# Reading a Nanobody Interface on a Nucleotidyltransferase Domain

The target is the nucleotidyltransferase domain-containing protein from an Actinomycetes bacterium, and the binder is a nanobody. The site poses a mixed chemical problem. Leucines, valines and a proline offer greasy surface, arginines and glutamates surround them with charge of both signs, and an exposed strand offers its backbone. A binder must bury the first, pair the second and hydrogen-bond to the third.

Every structure and every verdict below was computed; no binding was measured in the laboratory.

Target sequence: MAVREKYRGIARLPADWRERLTELPSVCAEHGVDLLYLFGSAARMLEGEGIPEDLDLAYVAAPRSDFFGFAQALSRVLRSDRVDLVDLDAASPVFAFEVVRTGRLLYRRSVERENAFELALTGRYRDEVVRLRRWAGWRTGGERCGPA

Starting nanobody: QVQLVESGGGLVQAGGSLRLSCAVSGRTLVNGARGWFRQAPGKEREFVATIRWIDGKTLYADSVKGRFTISRDTAKNMVFLQMNSLKIEDTALYYCAVLEPVGSLRPMSPEDDLYWGQGTQVTVSS

Computed backbone of the complex, before any changes:
């Protein structure tokens, strides 16, 4: 579905969207969020000019986080409903690794927490890539024994 | 882990210029600020200048305003302090510092939860 259709009838992001990002750490702290990343087009244009179609945000939270409460608080501070929010613990390792690799870090509870998450994610990513290559090798007649 | 390494200090005559550099390694927040402090012998550390990382807005101590310029290179993750019209009273150990996170732009305090560099000496002679 095109981004235009997803946000049909919703006002565009405010011109001061970059400055409003400075308010997000307090929202994270209030909602038990440990890490927050900005990704997608907004992350790529952060030092430039213009207003993105939406804000793509990804987070890591303590257990029992309130996704809808957090999403609502973010929309209020950003003065926009054009916010796409992703739970990185629920995302695939491949997607989460790309968010961390290409995104911009907006908040961390501590350097230790960020390091622990990103190290664990790198391991999960490598395991997933190995698994996918073995599966692809099996399907193309690789070394692994498979259904005969 | 965040590490800060200052360079560019040295001996310079009054009225001269000097440019300090601070390389920041490790992942830092775009919602942060970088800054410079200085400490003269027998004095407490004092705030010199700060730059908010996300938008480049700056703030200076009154004692250096108009003479010093803080700037950034976001691609190299570096912050600089251009010091012009140096005075003997500018003699100090200059520290780079990082504050994370930052909302409203304000002078940094030594009591903030800062990452610190080791410092680079600036000596201004008459």
């Amino acid at each position: 579905m095109a981004v235009r259709e997803k946000y049909r009838g919703i006002a565009r992001l405010p011109a001061d969207w970059r400055e409003r990002l400075t308010e997000l750490p307090s929202v994270c702290a209030e909602h038990g969020v440990d890490l927050l990343y900005l990704f997608g087009s907004a992350a790529r244009m952060l030092e430039g000019e213009g207003i993105p179609e939406d804000l793509d945000l990804a987070y890591v939270a303590a257990p029992r986080s309130d996704f809808f409460g957090f999403a609502q608080a973010l929309s209020r501070v950003l003065r926009s409903d054009r916010v796409d929010l992703v739970d990185l613990d629920a995302a695939s390792p491949v997607f989460a690794f790309e968010v961390v690799r290409t995104g911009r870090l907006l908040y961390r509870r501590s350097v230790e927490r960020e390091n622990a998450f990103e190290l664990a994610l790198t391991g999960r990513y490598r395991d997933e890539v190995v698994r996918l290559r073995r599966w692809a090798g099996w399907r193309t007649g690789g070394e692994r024994c498979g259904p005969a | 882990q965040v590490q800060l390494v200052e360079s560019g200090g040295g001996l310079v005559q009054a009225g001269g210029s000097l440019r300090l550099s601070c390389a920041v390694s490790g992942r830092t927040l775009v919602n942060g600020a970088r800054g410079w402090f200085r400490q003269a012998p027998g004095k407490e550390r004092e705030f010199v200048a700060t730059i908010r990382w996300i938008d480049g807005k700056t703030l200076y101590a009154d004692s250096v305003k108009g003479r010093f310029t803080i700037s950034r290179d976001t691609a190299k993750n570096m912050v600089f302090l251009q010091m012009n019209s140096l005075k003997i009273e500018d003699t100090a150990l200059y520290y780079c510092a990082v504050l994370e996170p930052v909302g409203s732009l304000r002078p940094m305090s030594p009591e903030d939860d800062l990452y610190w560099g080791q410092g680079t000496q600036v000596t201004v002679s008459s």

Residues are numbered straight along each chain, not by an antibody scheme. In the starting model, the binder's first loop (CDR1) did most of the work. Its Arg27 paired with target Glu114 and Glu118, Leu29 and Val30 lay along the strand from Arg104 to Arg108, and Asn31 hydrogen-bonded to the backbone of Leu21 and Leu106. In CDR2, Arg52 and Lys57 paired with target Glu19, and Ile54 sat on Leu21 and Leu46. In CDR3, Glu100 paired with target Arg108, and Pro101 touched Pro25.

Each round tested substitutions on the working design, the best found so far.

## 1. R52Y with G103H

This round changed CDR2 and CDR3 together. The variant was predicted to associate with the target less readily than the working design, so neither substitution was kept. Arg52 had formed a salt bridge with target Glu19, while Gly103 only grazed Thr22. The variant's pose was too uncertain to show new contacts. One plausible reason is that tyrosine gave up the positive charge facing Glu19, but the pair leaves the blame unassigned.

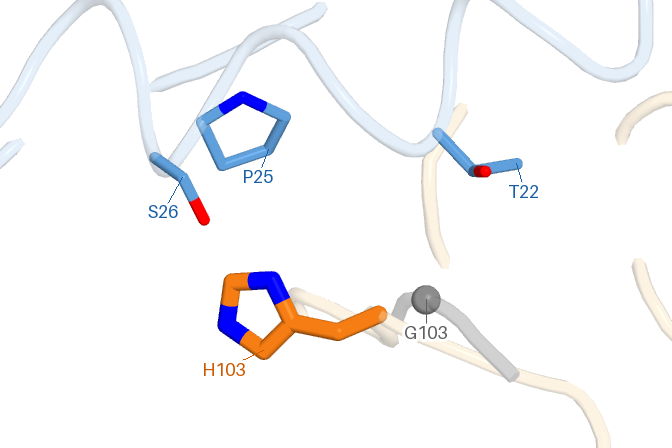
Close-up of G103H near target Thr22, Pro25 and Ser26, with the old side chain gray, the new one orange and the target's residues blue. Only one of the repeated predictions is pictured each time, with dashes for its possible hydrogen bonds; the description keeps to bonds found in a majority of the models.

## 2. V30W

Here one CDR1 residue changed. Binding with V30W was predicted to improve, and the tryptophan was carried forward. Val30 had touched target Leu46, Arg104 and Leu106. Trp30 kept Leu46 and Arg104, exchanged Leu106 for Glu47, and preserved the backbone-to-backbone hydrogen bond with Leu105. Nearby, Arg52 now rested against Thr22, and framework Thr74 hydrogen-bonded to Glu47. The likely gain was a larger, aromatic surface over this patch.

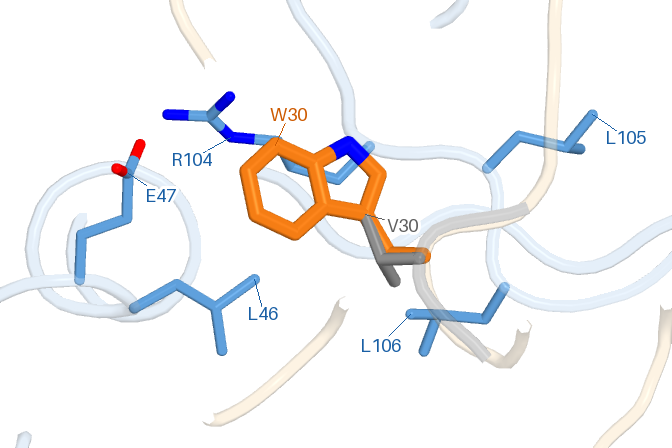
Close-up of V30W with target Leu46, Glu47, Arg104, Leu105 and Leu106.

## 3. W30V with G103P

This round returned position 30 to valine and put proline at position 103. Assessed for binding to the target, the variant was predicted to bind far less strongly than the working design, and it was dropped. Trp30 had covered Leu46, Glu47 and Arg104, and Gly103 had made only slight contact with Thr22. No dependable pose emerged for the variant. Losing the broad aromatic surface probably contributed, though proline's share could not be separated.

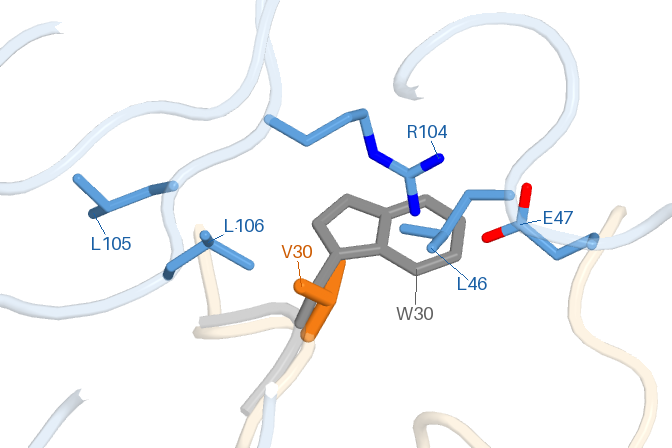
Close-up of W30V with target Leu46, Glu47, Arg104, Leu105 and Leu106.

## 4. L29P with I54L

One substitution fell in CDR1, the other in CDR2. Benchmarked against the working design, the variant was predicted to rank lower for binding, and the design stayed as it was. Leu29 had lain against target Leu105, Leu106, Tyr107 and Arg108; Pro29 kept only Leu105 and Arg108. Leu54 held the same neighbors as Ile54, Leu21 and Leu46. Elsewhere, Lys57 lost its salt bridge with Glu19. The lost charge pairing and thinner nonpolar contact may explain the drop, but not which substitution caused it.

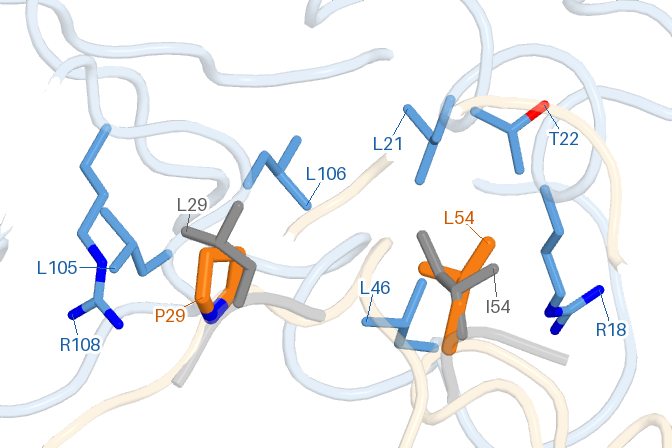
Close-up of L29P and I54L with target Arg18, Leu21, Thr22, Leu46, Leu105, Leu106 and Arg108.

## 5. L29V with W30R

Two neighboring CDR1 residues changed together. The variant was predicted to be a much weaker binder than the working design, and both substitutions were discarded. Leu29 had run along Leu105 to Arg108, while Trp30 had covered Leu46, Glu47 and Arg104. The model placed the variant too poorly for its contacts to be read. Arginine at position 30 would bring positive charge near target Arg104 in place of an aromatic surface, a likely but unisolated part of the loss.

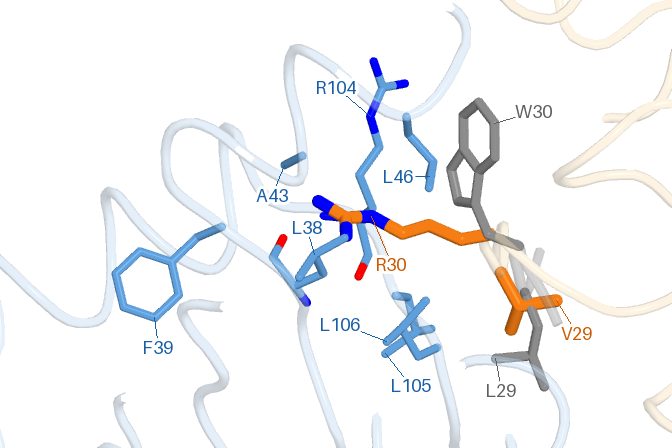
Close-up of W30R and L29V, laid onto the earlier design's pose, with target Leu38, Phe39, Ala43, Leu46, Arg104, Leu105 and Leu106.

## 6. L29Y with R52P

This round paired a CDR1 change with one in CDR2. With L29Y and R52P in place, the binder was predicted to bind the target far less readily, and the working design was retained. Leu29 had touched Leu105, Leu106, Tyr107 and Arg108, and Arg52 had rested on Thr22. No trustworthy pose was available for the variant. Tyrosine is bulkier and more polar than leucine, and proline removes arginine's charge; either could have hurt.

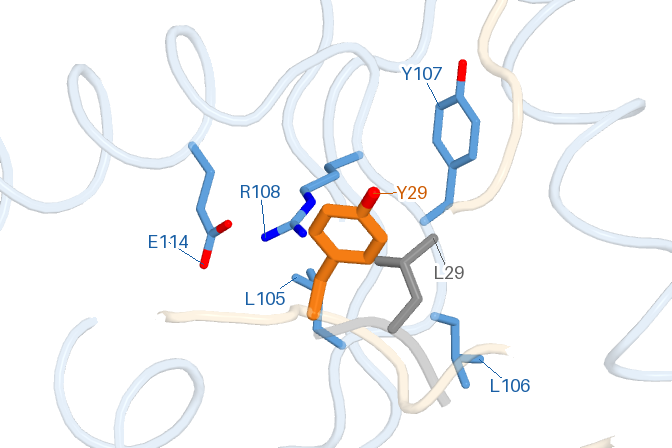
Close-up of L29Y, laid onto the earlier design's pose, with target Leu105, Leu106, Tyr107, Arg108 and Glu114.

## 7. L29P with P101T

Proline returned to position 29, this time alongside a CDR3 change. The variant was predicted to associate more readily than the working design, and both substitutions were carried forward. Pro29 kept all four of Leu29's neighbors, Leu105, Leu106, Tyr107 and Arg108. Thr101 still touched target Pro25, as Pro101 had. With the contacts listed unchanged, they do not explain the gain, nor do they show which substitution supplied it.

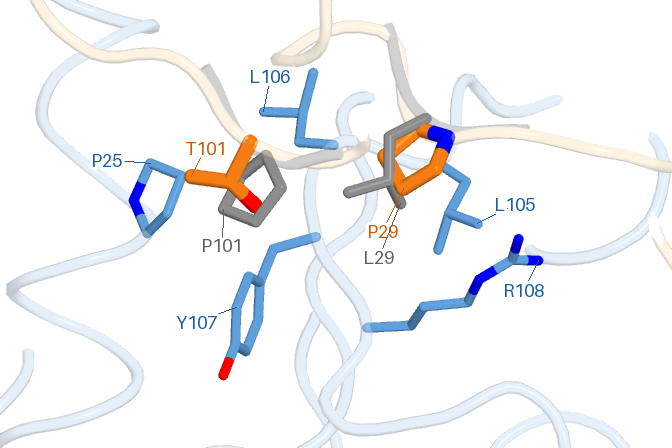
Close-up of L29P and P101T with target Pro25, Leu105, Leu106, Tyr107 and Arg108.

## 8. N31V with S104P

A polar CDR1 residue became nonpolar, and a CDR3 serine became proline. Binding with N31V and S104P was predicted to improve, and both joined the working design. Asn31 had hydrogen-bonded to the backbone of target Leu21 and Leu106 while touching Pro25 and Leu106. Val31 gave up those hydrogen bonds but met Leu21, Thr22, Pro25 and Leu106. Position 104 had no lasting target contact before or after. A nonpolar side chain probably suits these mostly nonpolar neighbors better, though Pro104 may have helped.

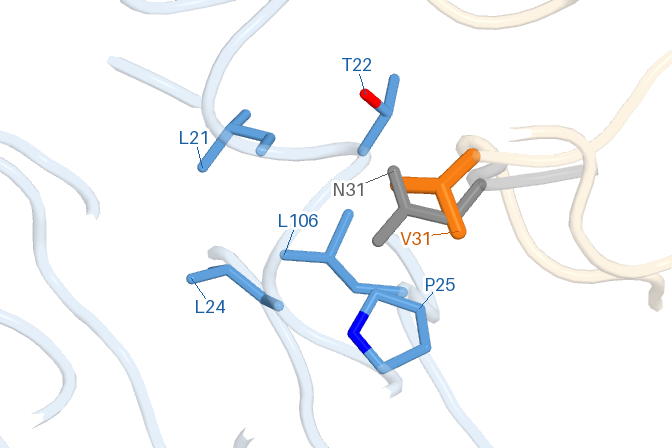
Close-up of N31V with target Leu21, Thr22, Leu24, Pro25 and Leu106.

## 9. G32N

This single change lay at the next CDR1 position. Judged on binding to the target, the variant was predicted to bind less strongly than the working design, and Gly32 stayed. Neither glycine nor asparagine made a lasting contact with the target, and Pro29 even gained contact with Tyr107. The contacts therefore do not explain the loss. An effect on the loop itself is possible, since glycine is unusually flexible.

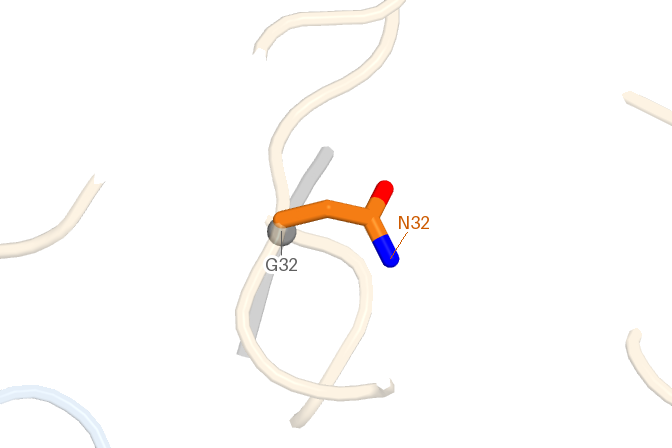
Close-up of G32N, with no target residue close enough to be drawn.

## 10. T28L with I54L

CDR1 and CDR2 each received a leucine. Benchmarked against the working design, the variant was predicted to rank far lower for binding, and neither change was kept. Thr28 had brushed Leu105 and Arg108; Leu28 had no lasting contact. Leu54 kept Leu46 but lost Leu21. Pro29 also lost Arg108, and the binder's Asp55 came close to target Glu19, a pairing of like charges. Thinner contact and that repulsion may both have contributed.

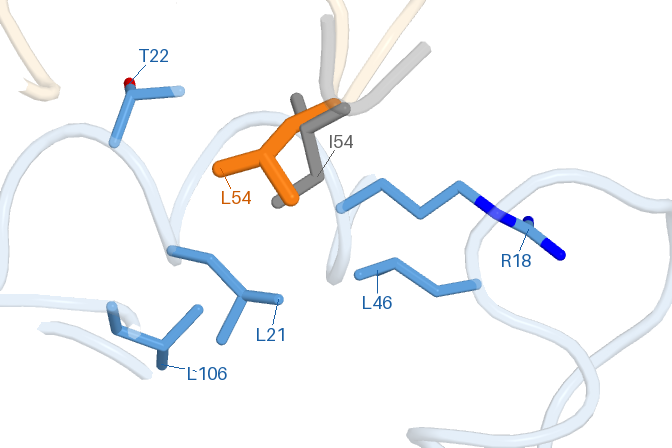
Close-up of I54L with target Arg18, Leu21, Thr22, Leu46 and Leu106.

## 11. I54L

The CDR2 change was now tried by itself. The variant was predicted to be about as strong a binder as the working design, so Ile54 stayed. Ile54 had touched Leu21 and Leu46, whereas Leu54 shifted to Arg18. Asp55 again sat near Glu19, and Arg27 lost its side-chain hydrogen bond to the backbone of target Val100. Why these apparent losses carried no clear cost is not evident from the contacts; the two side chains are, at least, similar in size and polarity.

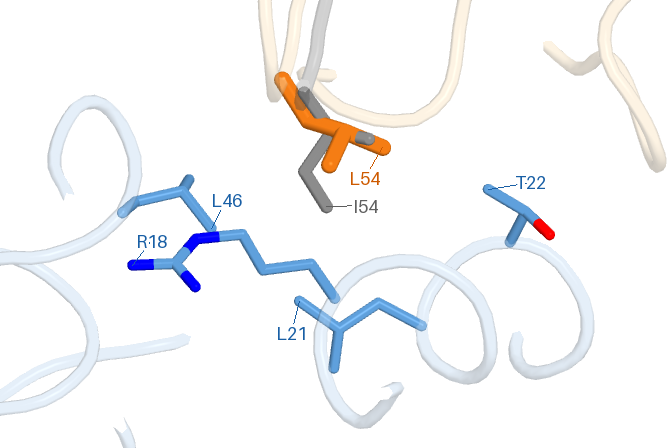
Close-up of I54L with target Arg18, Leu21, Thr22 and Leu46.

## 12. T28E with V31R

Two CDR1 positions became charged. With T28E and V31R in place, the binder was predicted to bind the target far less readily, and the working design was unchanged. Thr28 had made light contact with Leu105 and Arg108, and Val31 had sat among Leu21, Thr22, Pro25 and Leu106. The variant's pose was not reliable enough to interpret. Putting arginine's charge among mostly nonpolar neighbors is a likely source of harm, but Glu28's effect remains untested on its own.

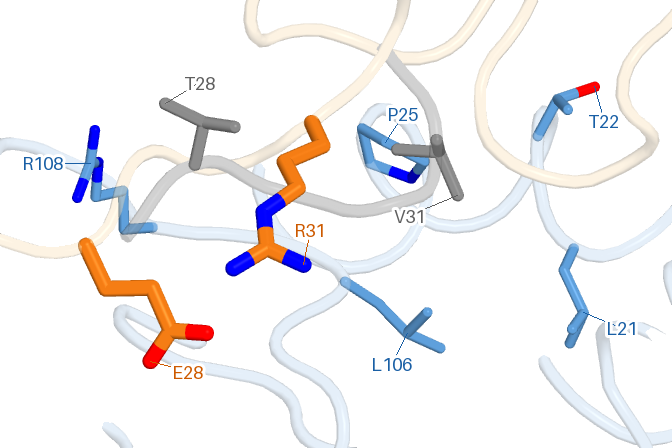
Close-up of V31R and T28E, laid onto the earlier design's pose, with target Leu21, Thr22, Pro25, Leu106 and Arg108.

## 13. T28L

Leucine at position 28 was tested alone. The variant was predicted to associate about as readily as the working design, and Thr28 was retained. Leu28 made the same slight contacts with Leu105 and Arg108 that threonine had. Arg52 gained contact with Glu19, while Arg27 lost its hydrogen bond to the Val100 backbone. A side chain at the margin of the interface probably has little influence by itself.

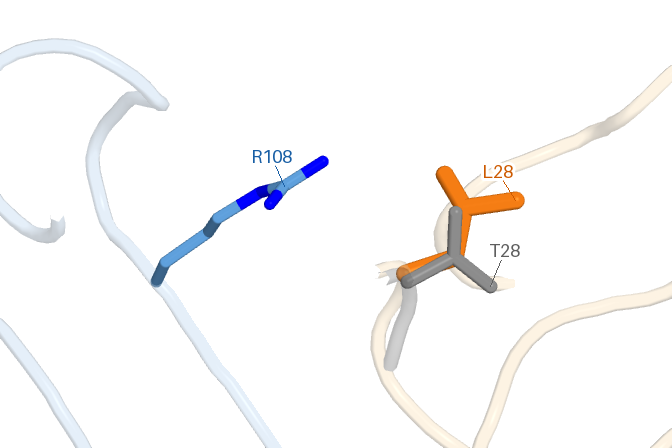
Close-up of T28L with target Arg108.

## 14. G103P

This round changed CDR3 alone. Binding with G103P was predicted to worsen, and Gly103 was kept. Glycine had made marginal contact with Thr22; proline made no lasting contact, although Pro29 gained Tyr107. So small a contact change hardly accounts for the result. Proline's rigidity may have suited the loop poorly.

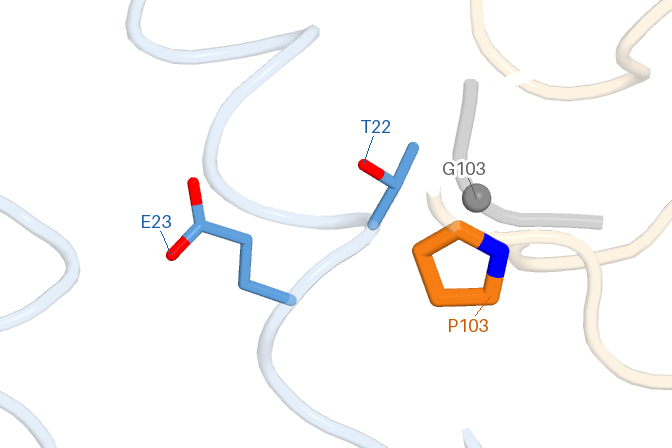
Close-up of G103P with target Thr22 and Glu23.

## 15. R52Q with I54L

Both substitutions lay in CDR2. In the assessment of target binding, the variant was predicted to bind far less strongly than the working design, and both were rejected. Arg52 had lightly touched Glu19 and Thr22; Gln52 reached only Thr22. Leu54 exchanged Leu21 for Arg18 but kept Leu46, and Pro29 gained Tyr107. Since I54L alone had been roughly neutral, suspicion falls on losing arginine's positive charge near Glu19, or on the combination.

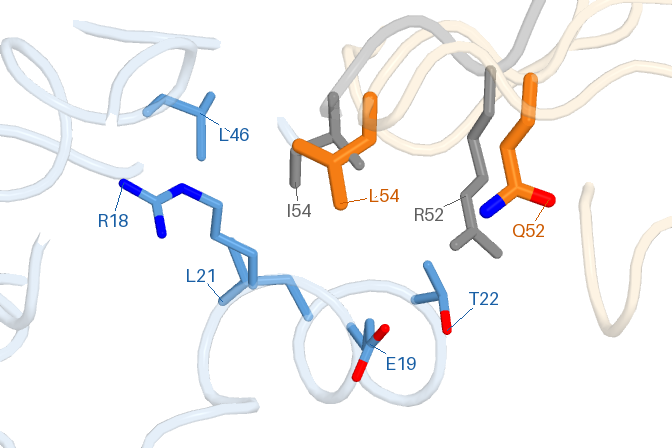
Close-up of I54L and R52Q with target Arg18, Glu19, Leu21, Thr22 and Leu46.

## 16. G103V

Position 103 now received valine. Benchmarked against the working design, the variant was predicted to rank lower for binding, and glycine remained. Unlike Gly103, which only skimmed Thr22, Val103 settled against both Thr22 and Glu23. More contact did not mean better predicted binding. A nonpolar side chain gains little beside a charged glutamate, and its added bulk may have been unwelcome.

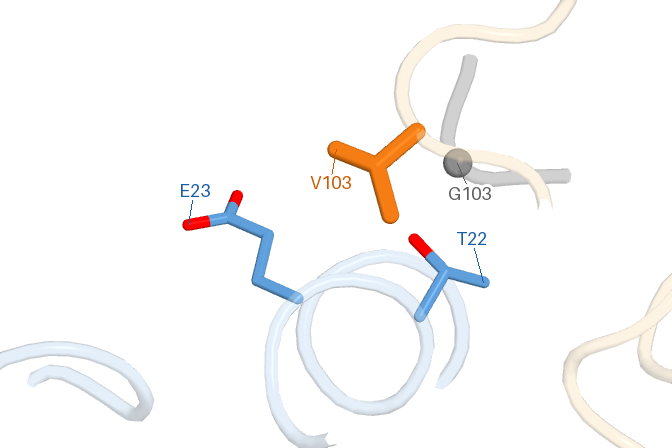
Close-up of G103V with target Thr22 and Glu23.

## 17. D55V with V102A

The final round combined a CDR2 change with one in CDR3. The variant was predicted to be a weaker binder than the working design, and neither substitution was kept. Asp55 had no lasting target contact, but Val55 touched Arg18 and Glu19. Position 102 made none before or after. Nonpolar valine is a poor match for two charged residues, which may explain part of the loss; V102A was never separated from it.

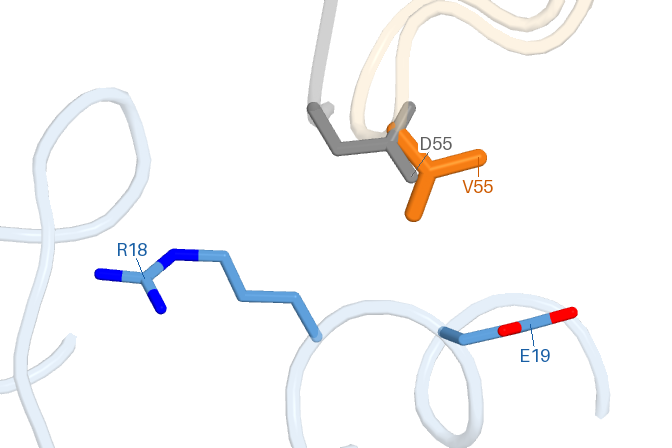
Close-up of D55V with target Arg18 and Glu19.

## The final design

The best design was the one reached in round 8, carrying L29P, V30W, N31V, P101T and S104P. It was predicted to bind far better than the starting nanobody, with moderate confidence in its modelled interface.

Final nanobody: QVQLVESGGGLVQAGGSLRLSCAVSGRTPWVGARGWFRQAPGKEREFVATIRWIDGKTLYADSVKGRFTISRDTAKNMVFLQMNSLKIEDTALYYCAVLETVGPLRPMSPEDDLYWGQGTQVTVSS

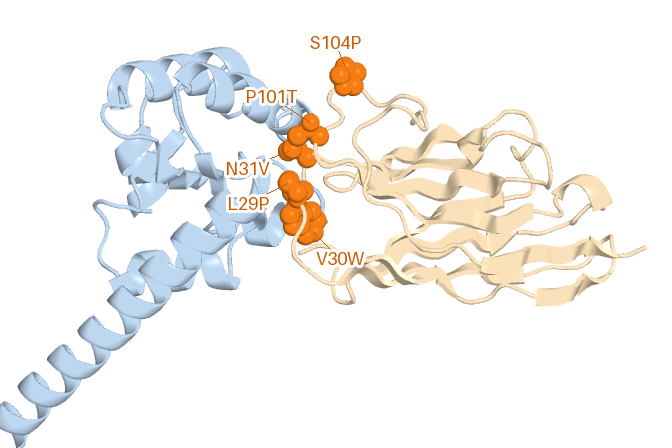
The whole final complex, with the target pale blue, the binder pale orange and the side chains that differ from the start shown as orange spheres.

## What this target wants from a binder

The predictions favor a CDR1 that carries most of the interface. Position 30 calls for a large aromatic side chain over Leu46, Glu47 and Arg104: tryptophan helped on its own, and both pairs that removed it fared far worse. Position 31 appears to want a modest nonpolar side chain near Leu21, Pro25 and Leu106, though valine's gain came with S104P, and arginine's loss came with T28E. Proline at 29 is less settled, having lost beside I54L and won beside P101T.

Charge matters around the rim. The modelled contacts support Arg27 facing Glu114 and Glu118, Lys57 facing Glu19, and Glu100 facing Arg108, although none of these was varied. Arginine at 52 is worth keeping: tyrosine, proline and glutamine all accompanied losses, always with a partner substitution. Position 54 accepts isoleucine or leucine, and position 28 threonine or leucine, but the two leucines together did badly.

Finally, the predictions favor leaving glycine at 32 and 103. Asparagine at 32 lost alone, as did proline and valine at 103, the last despite added contact. Avoid nonpolar replacements beside the charged Arg18, Glu19 and Glu23, and do not take a new contact as proof of a better binder.